# Reading a nanobody interface with a TorD family chaperone

The target is a bacterial molecular chaperone of the TorD family: MVNEQTLNLLSAAAEWRLISLLLACPRGDWRPQIAALADEVRDEPLRRAAAAMALEASEGLYHTTFGPGGPAAPREVSHREYVVPGQSLAELLAYYEVFAFHSAIDEPPDHVAVEVDFMAYLCVKQAYAVSRGDQEQSDVAADAARRFVDDHLASIAEPLAKSLAGSGIAYLRLAADSLLRRVGPPRYVVPATGSALPVLLPDESSFACDAAIADDRLPGKPSR

The starting binder is a nanobody (VHH): EVQLLESGGGEVQPGGSLRLSCAASGFTISDSSMSWYRQAPGKQREWVSVILPTGSTAYAESVKGRFTISRDNAKNTLYLQMSSLRAEDTAVYYCARLQIPGSGIPSYSWGQGTLVTVKP

A model of the two together, with the target as the first chain:
């Protein structure tokens, strides 16, 4: 028996996948995919984004918008101020491996389209677990999705929407707004104390890390 | 109790090579994502490389083609083979375990670090 939770998760998965496609470089045979997803989605702004993409999108427009000198940055690393450089990439790769996620999108792991595609994937995994009564796997997927948003995707959503607000490119503006509505504003992550590593008493004088423990918290001079 | 103990640091000339080791205890190294990080004096810590449980690897752009991460599962030890060393590679190098358990919460464990100095 399919329950309401399973149906809601599959609907959410379709919405996430459509947002991912809208924010991906339009290569290959994307038009049938956008049409199929638009038929499954009831959210009016996303349906309008799909219709606008069919009229506006090109690889050239994408590169003008997201490439060097363009108005918007599609990668998480461009929006992280208080994170050890590269740590987000290592963390994203670990998430994708744990859940056996293999992106079909030919972009770096921290590209917004890849991160959103992972959300769609987690929603499908959660829907499957719910449909089989597997509470443990359902909870794992749900918890991962919430934390992935908080730790990674939320850092992109609002800056991307602001960058695209004045772009004149309707489908990208609508997609970025739809992402922001689902994800919310950036979360403040308290910087790890890794830049100020603990001093180990037995070897402190010879090779202690205290000389390398600057007040330079990860990357994380607390700013204000 | 999880412990990560780095070794193999030292002084080396530009263009030289060095192999760092990280002996792990309290867990099976092949079950976790294992990384190297580094921190130069007065700079923020930066990621260097990762090896995933499957054996897949990734590298920071600044070290690609010069550094190789590997592990020996029988010895429960992580390695970083560094070659073509440059002055900018001078840093304290840290071994790190990243685990995303069934709860989905990232959990980090850190070693104490080993100093690599590339002298002119």

The site on the target takes in a helix from Gln87 to Phe99, a second helical stretch from Val140 to His152, and loops around Pro85 and Pro198. It mixes hydrophobic patches with charged residues, most of them acidic.

All structures and effects on binding described here are computed, not measured. Residues are numbered sequentially along each chain, without an antibody numbering scheme. Each mutant is made from the template, the best binder so far. The first template is the starting nanobody, which has no reliably predicted position on the target.

## 1. Thr54 to Ser, Pro101 to Phe and Tyr108 to Ala

What happens if the binder's Thr54 in CDR2 becomes Ser, while Pro101 and Tyr108 in CDR3 become Phe and Ala?

Result: The combination is predicted to be damaging, and the template stays. Neither version can be placed reliably, so contacts cannot explain the difference, and no single change can be blamed.

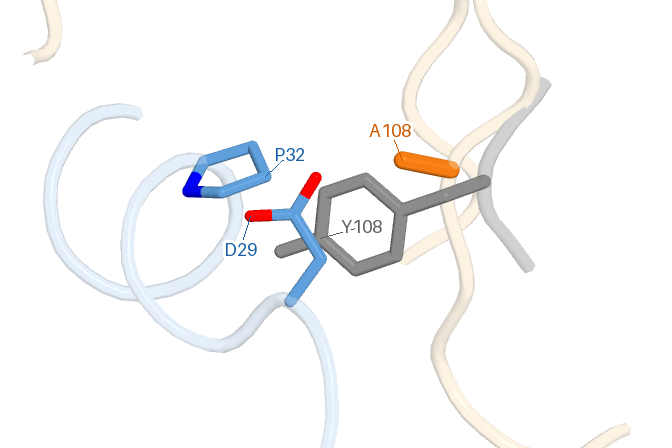
Tyr108 to Ala is shown with target Asp29 and Pro32, the old binder laid onto the new pose, with the old side chain gray, the new one orange and target residues blue. Here and below, any dashes link polar atoms that lie close in one sampled model; a bond that most other predictions lack is treated as absent in the text.

## 2. Ser103 to Asp

Does a negative charge suit position 103 of CDR3?

Result: Ser103 to Asp is expected to enhance affinity, and this mutant becomes the template. The binder now has a credible pose, with Asp103 just grazing target Asp143 and Ala144. Such faint contact, partly with another acid, does not explain the gain.

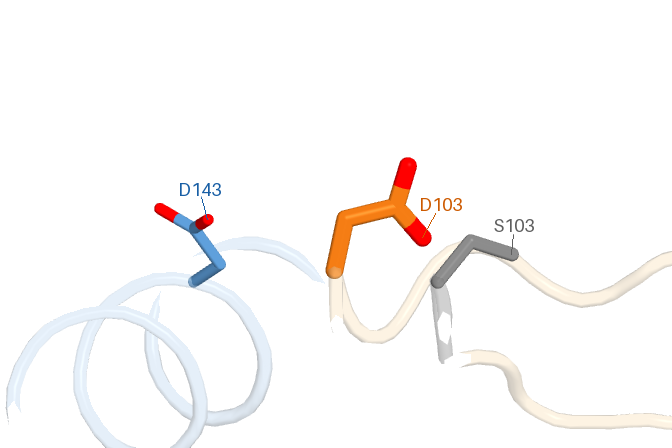
Ser103 to Asp is shown with target Asp143.

## 3. Ala58 to Glu

How does an acid fare in CDR2, with Ala58 changed to Glu?

Result: This change is predicted to be severely damaging. Ala58 lightly touches target Leu93, whereas the mutant has no dependable pose. A charged carboxylate may be hard to accommodate beside that hydrophobic side chain.

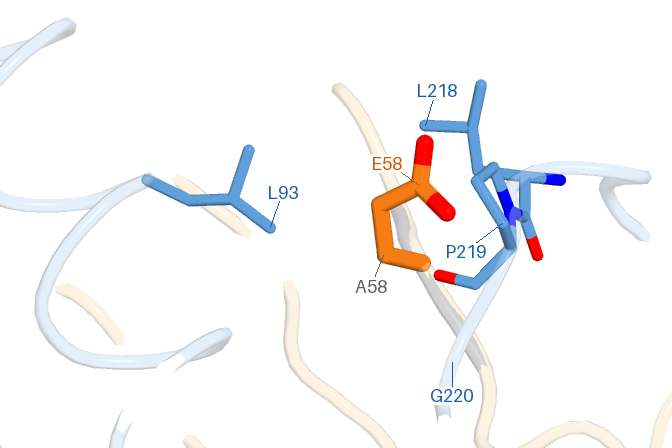
Ala58 to Glu is laid onto the earlier pose, with target Leu93, Leu218, Pro219 and Gly220.

## 4. Tyr59 to Met, Ile100 to Val and Gly102 to Asn

What follows when Tyr59 to Met in CDR2 joins Ile100 to Val and Gly102 to Asn in CDR3?

Result: Together they are expected to reduce affinity sharply. In the template, Ile100 rests against target Ala94 and Tyr95, while Tyr59 brushes target Pro219 and Gly102 brushes target Val140. The mutant cannot be placed with confidence. Shortening Ile100 could weaken hydrophobic packing, and replacing glycine could restrict the loop, but these effects are not separated.

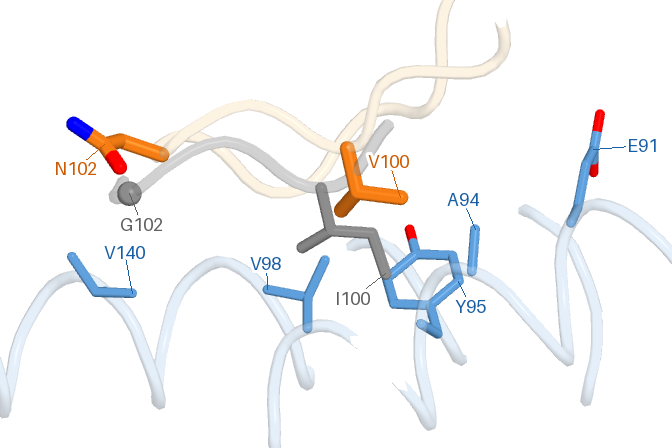
Ile100 to Val and Gly102 to Asn are shown with target Glu91, Ala94, Tyr95, Val98 and Val140.

## 5. Ile105 to Val

Does it matter if Ile105 in CDR3 loses a carbon to become Val?

Result: The change is predicted to be tolerated, with no clear gain, so it is not kept. Ile105 lies against target Arg147, but in the shifted pose Val105 has no stable partner. That packing appears to contribute little.

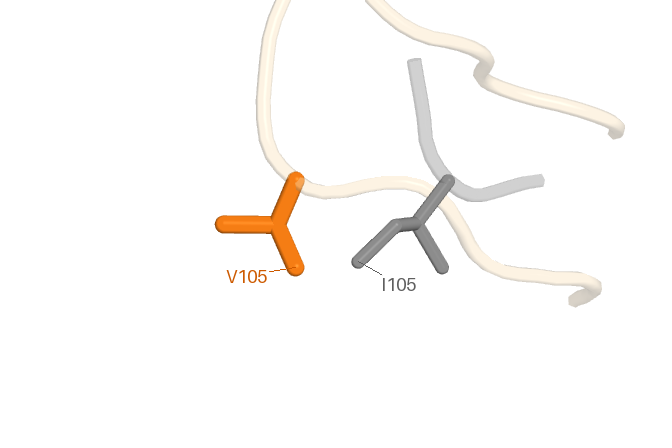
Ile105 to Val is shown with the old binder laid onto the new pose and no target residue near enough to draw.

## 6. Ser35 to Arg, Leu52 to Asn and Tyr59 to Phe

What is the effect of Ser35 to Arg in CDR1, together with Leu52 to Asn and Tyr59 to Phe in CDR2?

Result: The mutant is predicted to be highly damaging, and its pose becomes uncertain. In the template, Leu52 sits against target Leu93 and Glu97, Tyr59 skims target Pro219, and Ser35 makes no lasting contact. Polar Asn may spoil the leucine's packing, or bulky Arg may not fit, but no change is isolated.

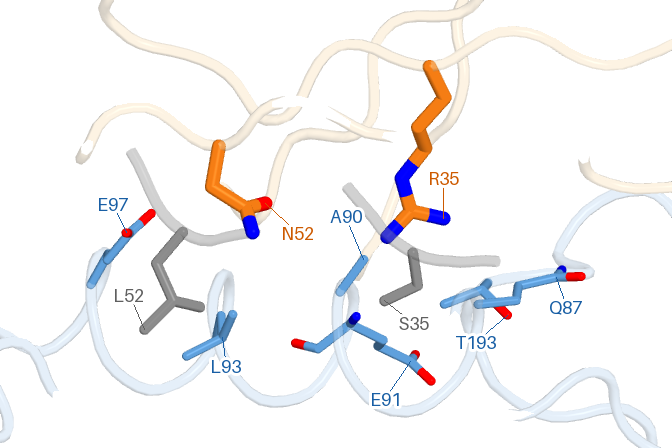
Leu52 to Asn and Ser35 to Arg are shown with target Gln87, Ala90, Glu91, Leu93, Glu97 and Thr193.

## 7. Thr54 to Ser

What does Thr54 to Ser, which removes a methyl group from CDR2, do alone?

Result: It is expected to enhance affinity greatly, and it gives the new template. Both residues hydrogen-bond to target Glu97 through backbone and side chain, but Ser54 lacks threonine's packing against it, and the binder adopts a different pose. Losing the methyl may let the binder settle better while keeping those bonds. The same change is part of mutant 1, a reminder that a group's outcome need not apply to each member.

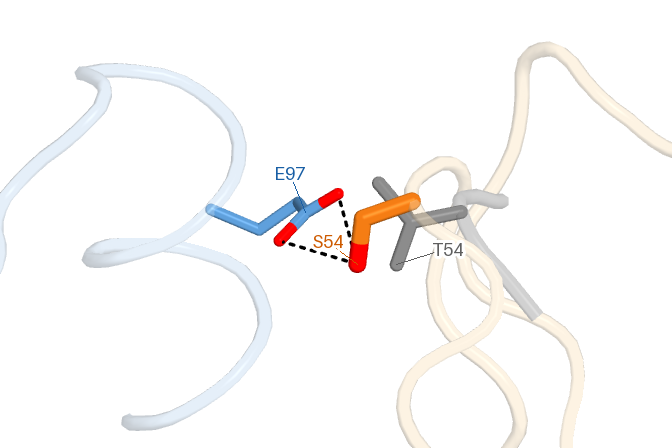
Thr54 to Ser is shown with target Glu97.

## 8. Leu98 to His

Can His stand in for Leu98 near the base of CDR3?

Result: The swap is predicted to be severely damaging. Leu98 fits against target Glu91 and Ala94, and with His no trustworthy pose remains. A rigid, polar ring is probably a poor match for the alanine methyl and the hydrocarbon stem of the glutamate.

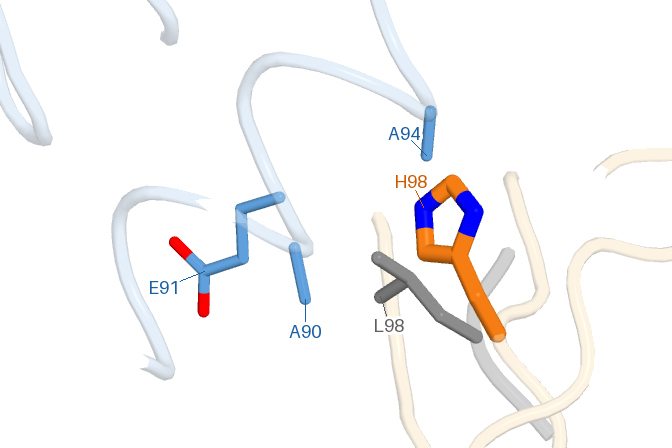
Leu98 to His is laid onto the earlier pose, with target Ala90, Glu91 and Ala94.

## 9. Pro101 to Ser, Ile105 to Thr and Pro106 to Lys

How does a more polar CDR3 fare, with Ser replacing Pro101, Thr replacing Ile105 and Lys replacing Pro106?

Result: The set is predicted to be advantageous, and all three changes enter the template. Pro106 leans on target Arg147, whereas in the shifted pose Lys106 lies against target Glu91 and Asp151 and forms salt bridges with them. Ser101 trades proline's packing with target Tyr95, Ala144 and Arg147 for light contact with Val98 and Phe99. Thr105 just reaches target Arg147, while Ile105 has no stable contact in the preceding template.

Elsewhere, the backbone of binder Asp103 gains hydrogen bonds to target Arg147 and the Ala144 backbone, although its charge comes close to target Asp143. Binder Trp47 loses its packing with target Leu89, as do Ile100 and Asp103 with target Val98. The new polar bonds plausibly outweigh these costs, but this mutant cannot assign credit to one change.

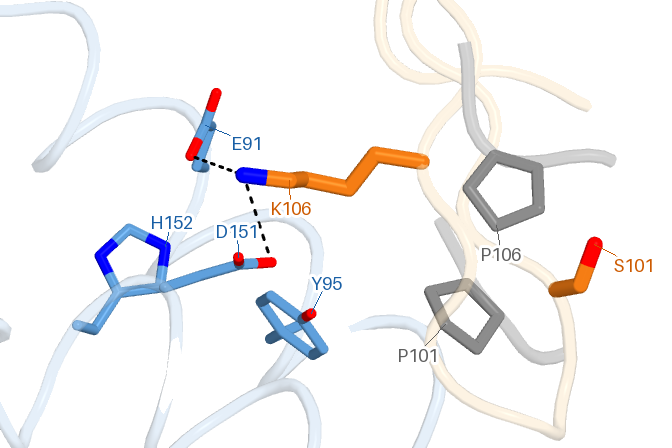
Pro101 to Ser and Pro106 to Lys are shown with target Glu91, Tyr95, Asp151 and His152, the old binder laid onto the new pose.

## 10. Pro53 to Lys

What does a proline-to-lysine change do at position 53 in CDR2?

Result: Affinity is expected to stay about the same, and the template stands. Pro53 presses against target Glu97, while Lys53 offers it a backbone hydrogen bond. The pose shifts and binder Leu98 loses its packing with target Ala94, so gain and loss may cancel.

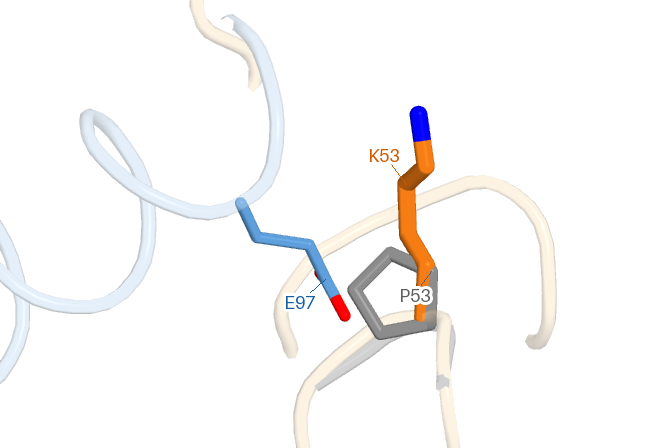
Pro53 to Lys is shown with target Glu97, the old binder laid onto the new pose.

## 11. Lys106 to Asn

What if Lys106 in CDR3 becomes the shorter, neutral Asn?

Result: This is expected to reduce affinity, so Lys106 stays. The salt bridges to target Glu91 and Asp151 disappear, and in the shifted pose Asn106 only grazes those acids and Tyr95. This single change suggests that lysine's charge and reach matter here.

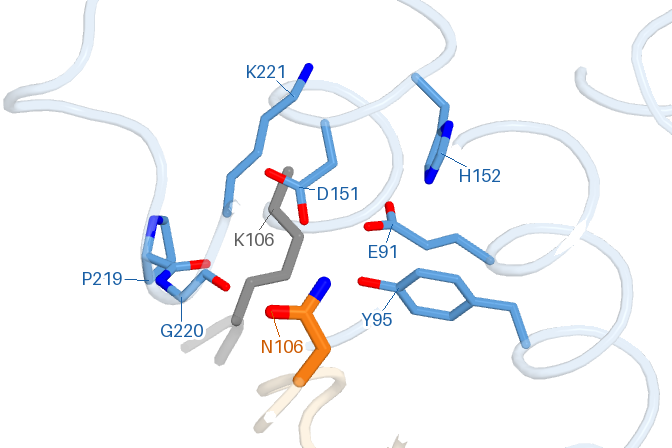
Lys106 to Asn is shown with target residues including Glu91, Tyr95, Asp151 and His152.

## 12. Tyr59 to Met

How does Tyr59 to Met in CDR2 behave by itself?

Result: It is predicted to be tolerated, without an advantage, and is not carried forward. The pose moves, but neither residue holds a contact with the target. This hints that the CDR3 changes matter more in mutant 4, though that template differs.

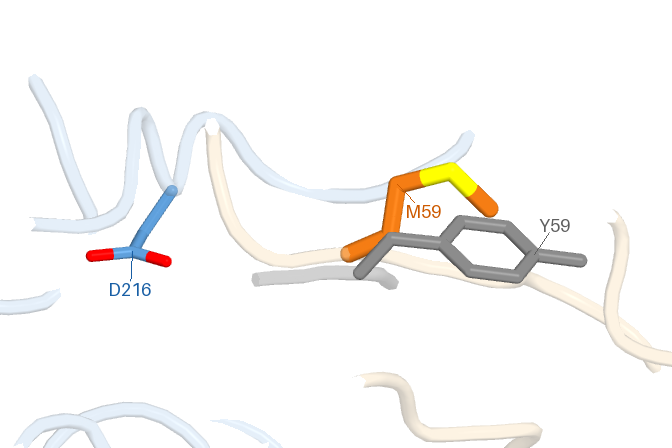
Tyr59 to Met is shown with target Asp216.

## 13. Gly104 to Trp

What happens when Gly104 in CDR3 gives way to Trp, the largest residue?

Result: The change is expected to reduce affinity steeply. Gly104 makes a backbone hydrogen bond to target Tyr95. Trp104 instead spreads over target Tyr95, Val98, Phe99, Asp143, Ala144 and Arg147, and hydrogen-bonds to the Val140 backbone. Binder Lys106 also gains a hydrogen bond to target His152, and Asp103 escapes the like charge of target Asp143.

Yet as the pose shifts, binder Leu98 loses its packing with target Ala94, and Ile100 with target Tyr95. The large ring may lever these residues off the helix, or the loop may need glycine's flexibility. Added contact does not guarantee a better interface.

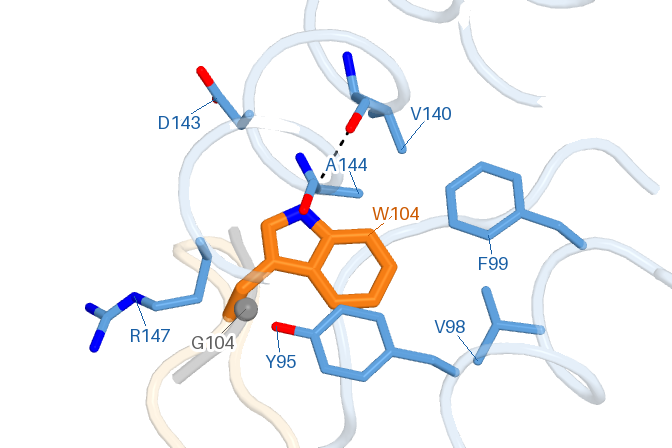
Gly104 to Trp is shown with target Tyr95, Val98, Phe99, Val140, Asp143, Ala144 and Arg147, the old binder laid onto the new pose.

## 14. Leu52 to Val, Tyr59 to His and Lys106 to Asn

How does Lys106 to Asn fare alongside the CDR2 changes Leu52 to Val and Tyr59 to His?

Result: The combination is predicted to be damaging. Val52 preserves leucine's contacts with target Leu93 and Glu97, and position 59 still has no stable partner. As the pose shifts, binder Val50 meets target Ala90, but Asp103 loses a salt bridge to target Arg147. Asn106 again merely brushes target Glu91, Tyr95 and Asp151, so the loss of lysine's salt bridges probably contributes, as in mutant 11.

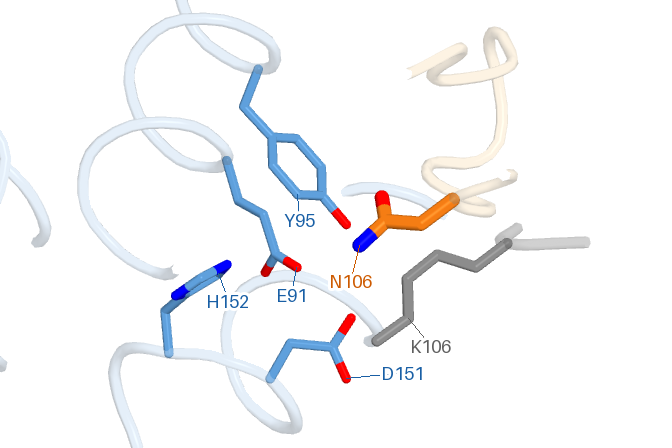
Lys106 to Asn is shown with target Glu91, Tyr95, Asp151 and His152.

## 15. Gly55 to Lys

Does a positive charge in CDR2, from Gly55 to Lys, make a difference?

Result: Predicted affinity is essentially unchanged, and Gly55 remains. Although the pose shifts, neither residue engages the target consistently. A charge without a partner seems to add little.

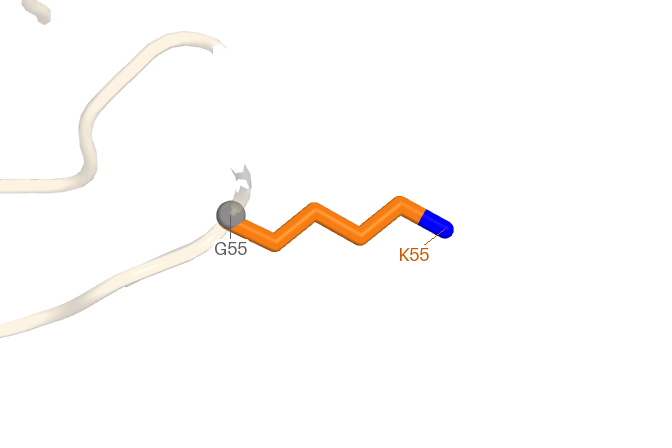
Gly55 to Lys is shown with the old binder laid onto the new pose and no target residue near enough to draw.

## 16. Ala58 to His

How does CDR2 respond when Ala58 becomes His?

Result: The change is predicted to be tolerated but no better, so the template is retained. In a shifted pose, His58 rests against target Leu93, which Ala58 only skims. There seems to be room here, suggesting that the trouble with Glu in mutant 3 is charge more than size, although the templates differ.

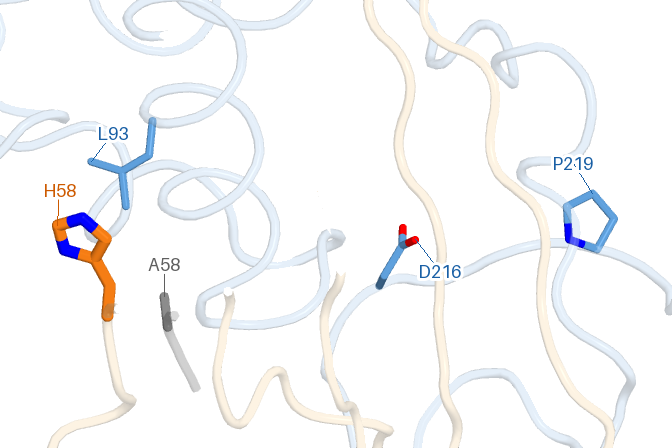
Ala58 to His is shown with target Leu93, Asp216 and Pro219.

## The best design and what the target favors

The best design is mutant 9, which is expected to bind far better than the start and has a confidently predicted interface. It carries Thr54 to Ser, Pro101 to Ser, Ser103 to Asp, Ile105 to Thr and Pro106 to Lys.

Its sequence is: EVQLLESGGGEVQPGGSLRLSCAASGFTISDSSMSWYRQAPGKQREWVSVILPSGSTAYAESVKGRFTISRDNAKNTLYLQMSSLRAEDTAVYYCARLQISGDGTKSYSWGQGTLVTVKP

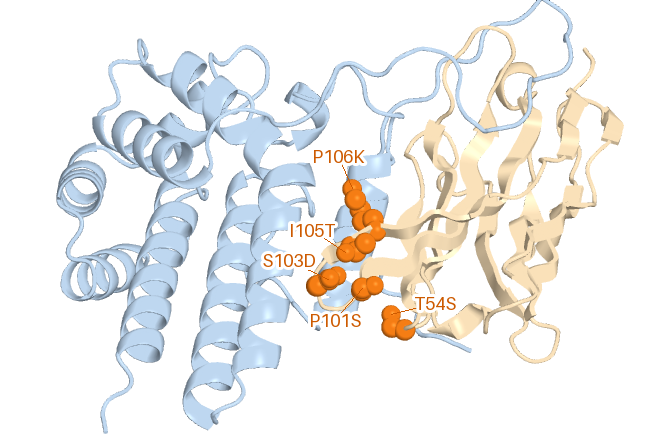
The whole final complex is shown with the target pale blue, the binder pale orange and the side chains that differ from the start as orange spheres.

The predictions favor aliphatic side chains along the target's first helical stretch: binder Leu52 against Leu93 and Glu97, binder Leu98 against Glu91 and Ala94, and binder Ile100 against Ala94 and Tyr95. Of these, only Leu98 is tested alone.

Around that core, they favor well-placed polar groups. The binder's small Ser54 hydrogen-bonds to target Glu97, its Asp103 pairs with target Arg147, and its long, positive Lys106 bridges target Glu91 and Asp151. Binder Tyr108 adds hydrogen bonds to target Gln87 and Glu91. Framework residues Tyr37, Gln44 to Trp47 and Tyr94 cover the target loops around Pro85 and Pro198, though no mutant probes them.

Binder positions 53, 55, 59 and 105 accept the single changes tried, and position 58 accepts His, all without predicted gain. The predictions argue against Glu at 58, a polar ring at 98, a bulky replacement for Gly104 and a short, neutral residue at 106.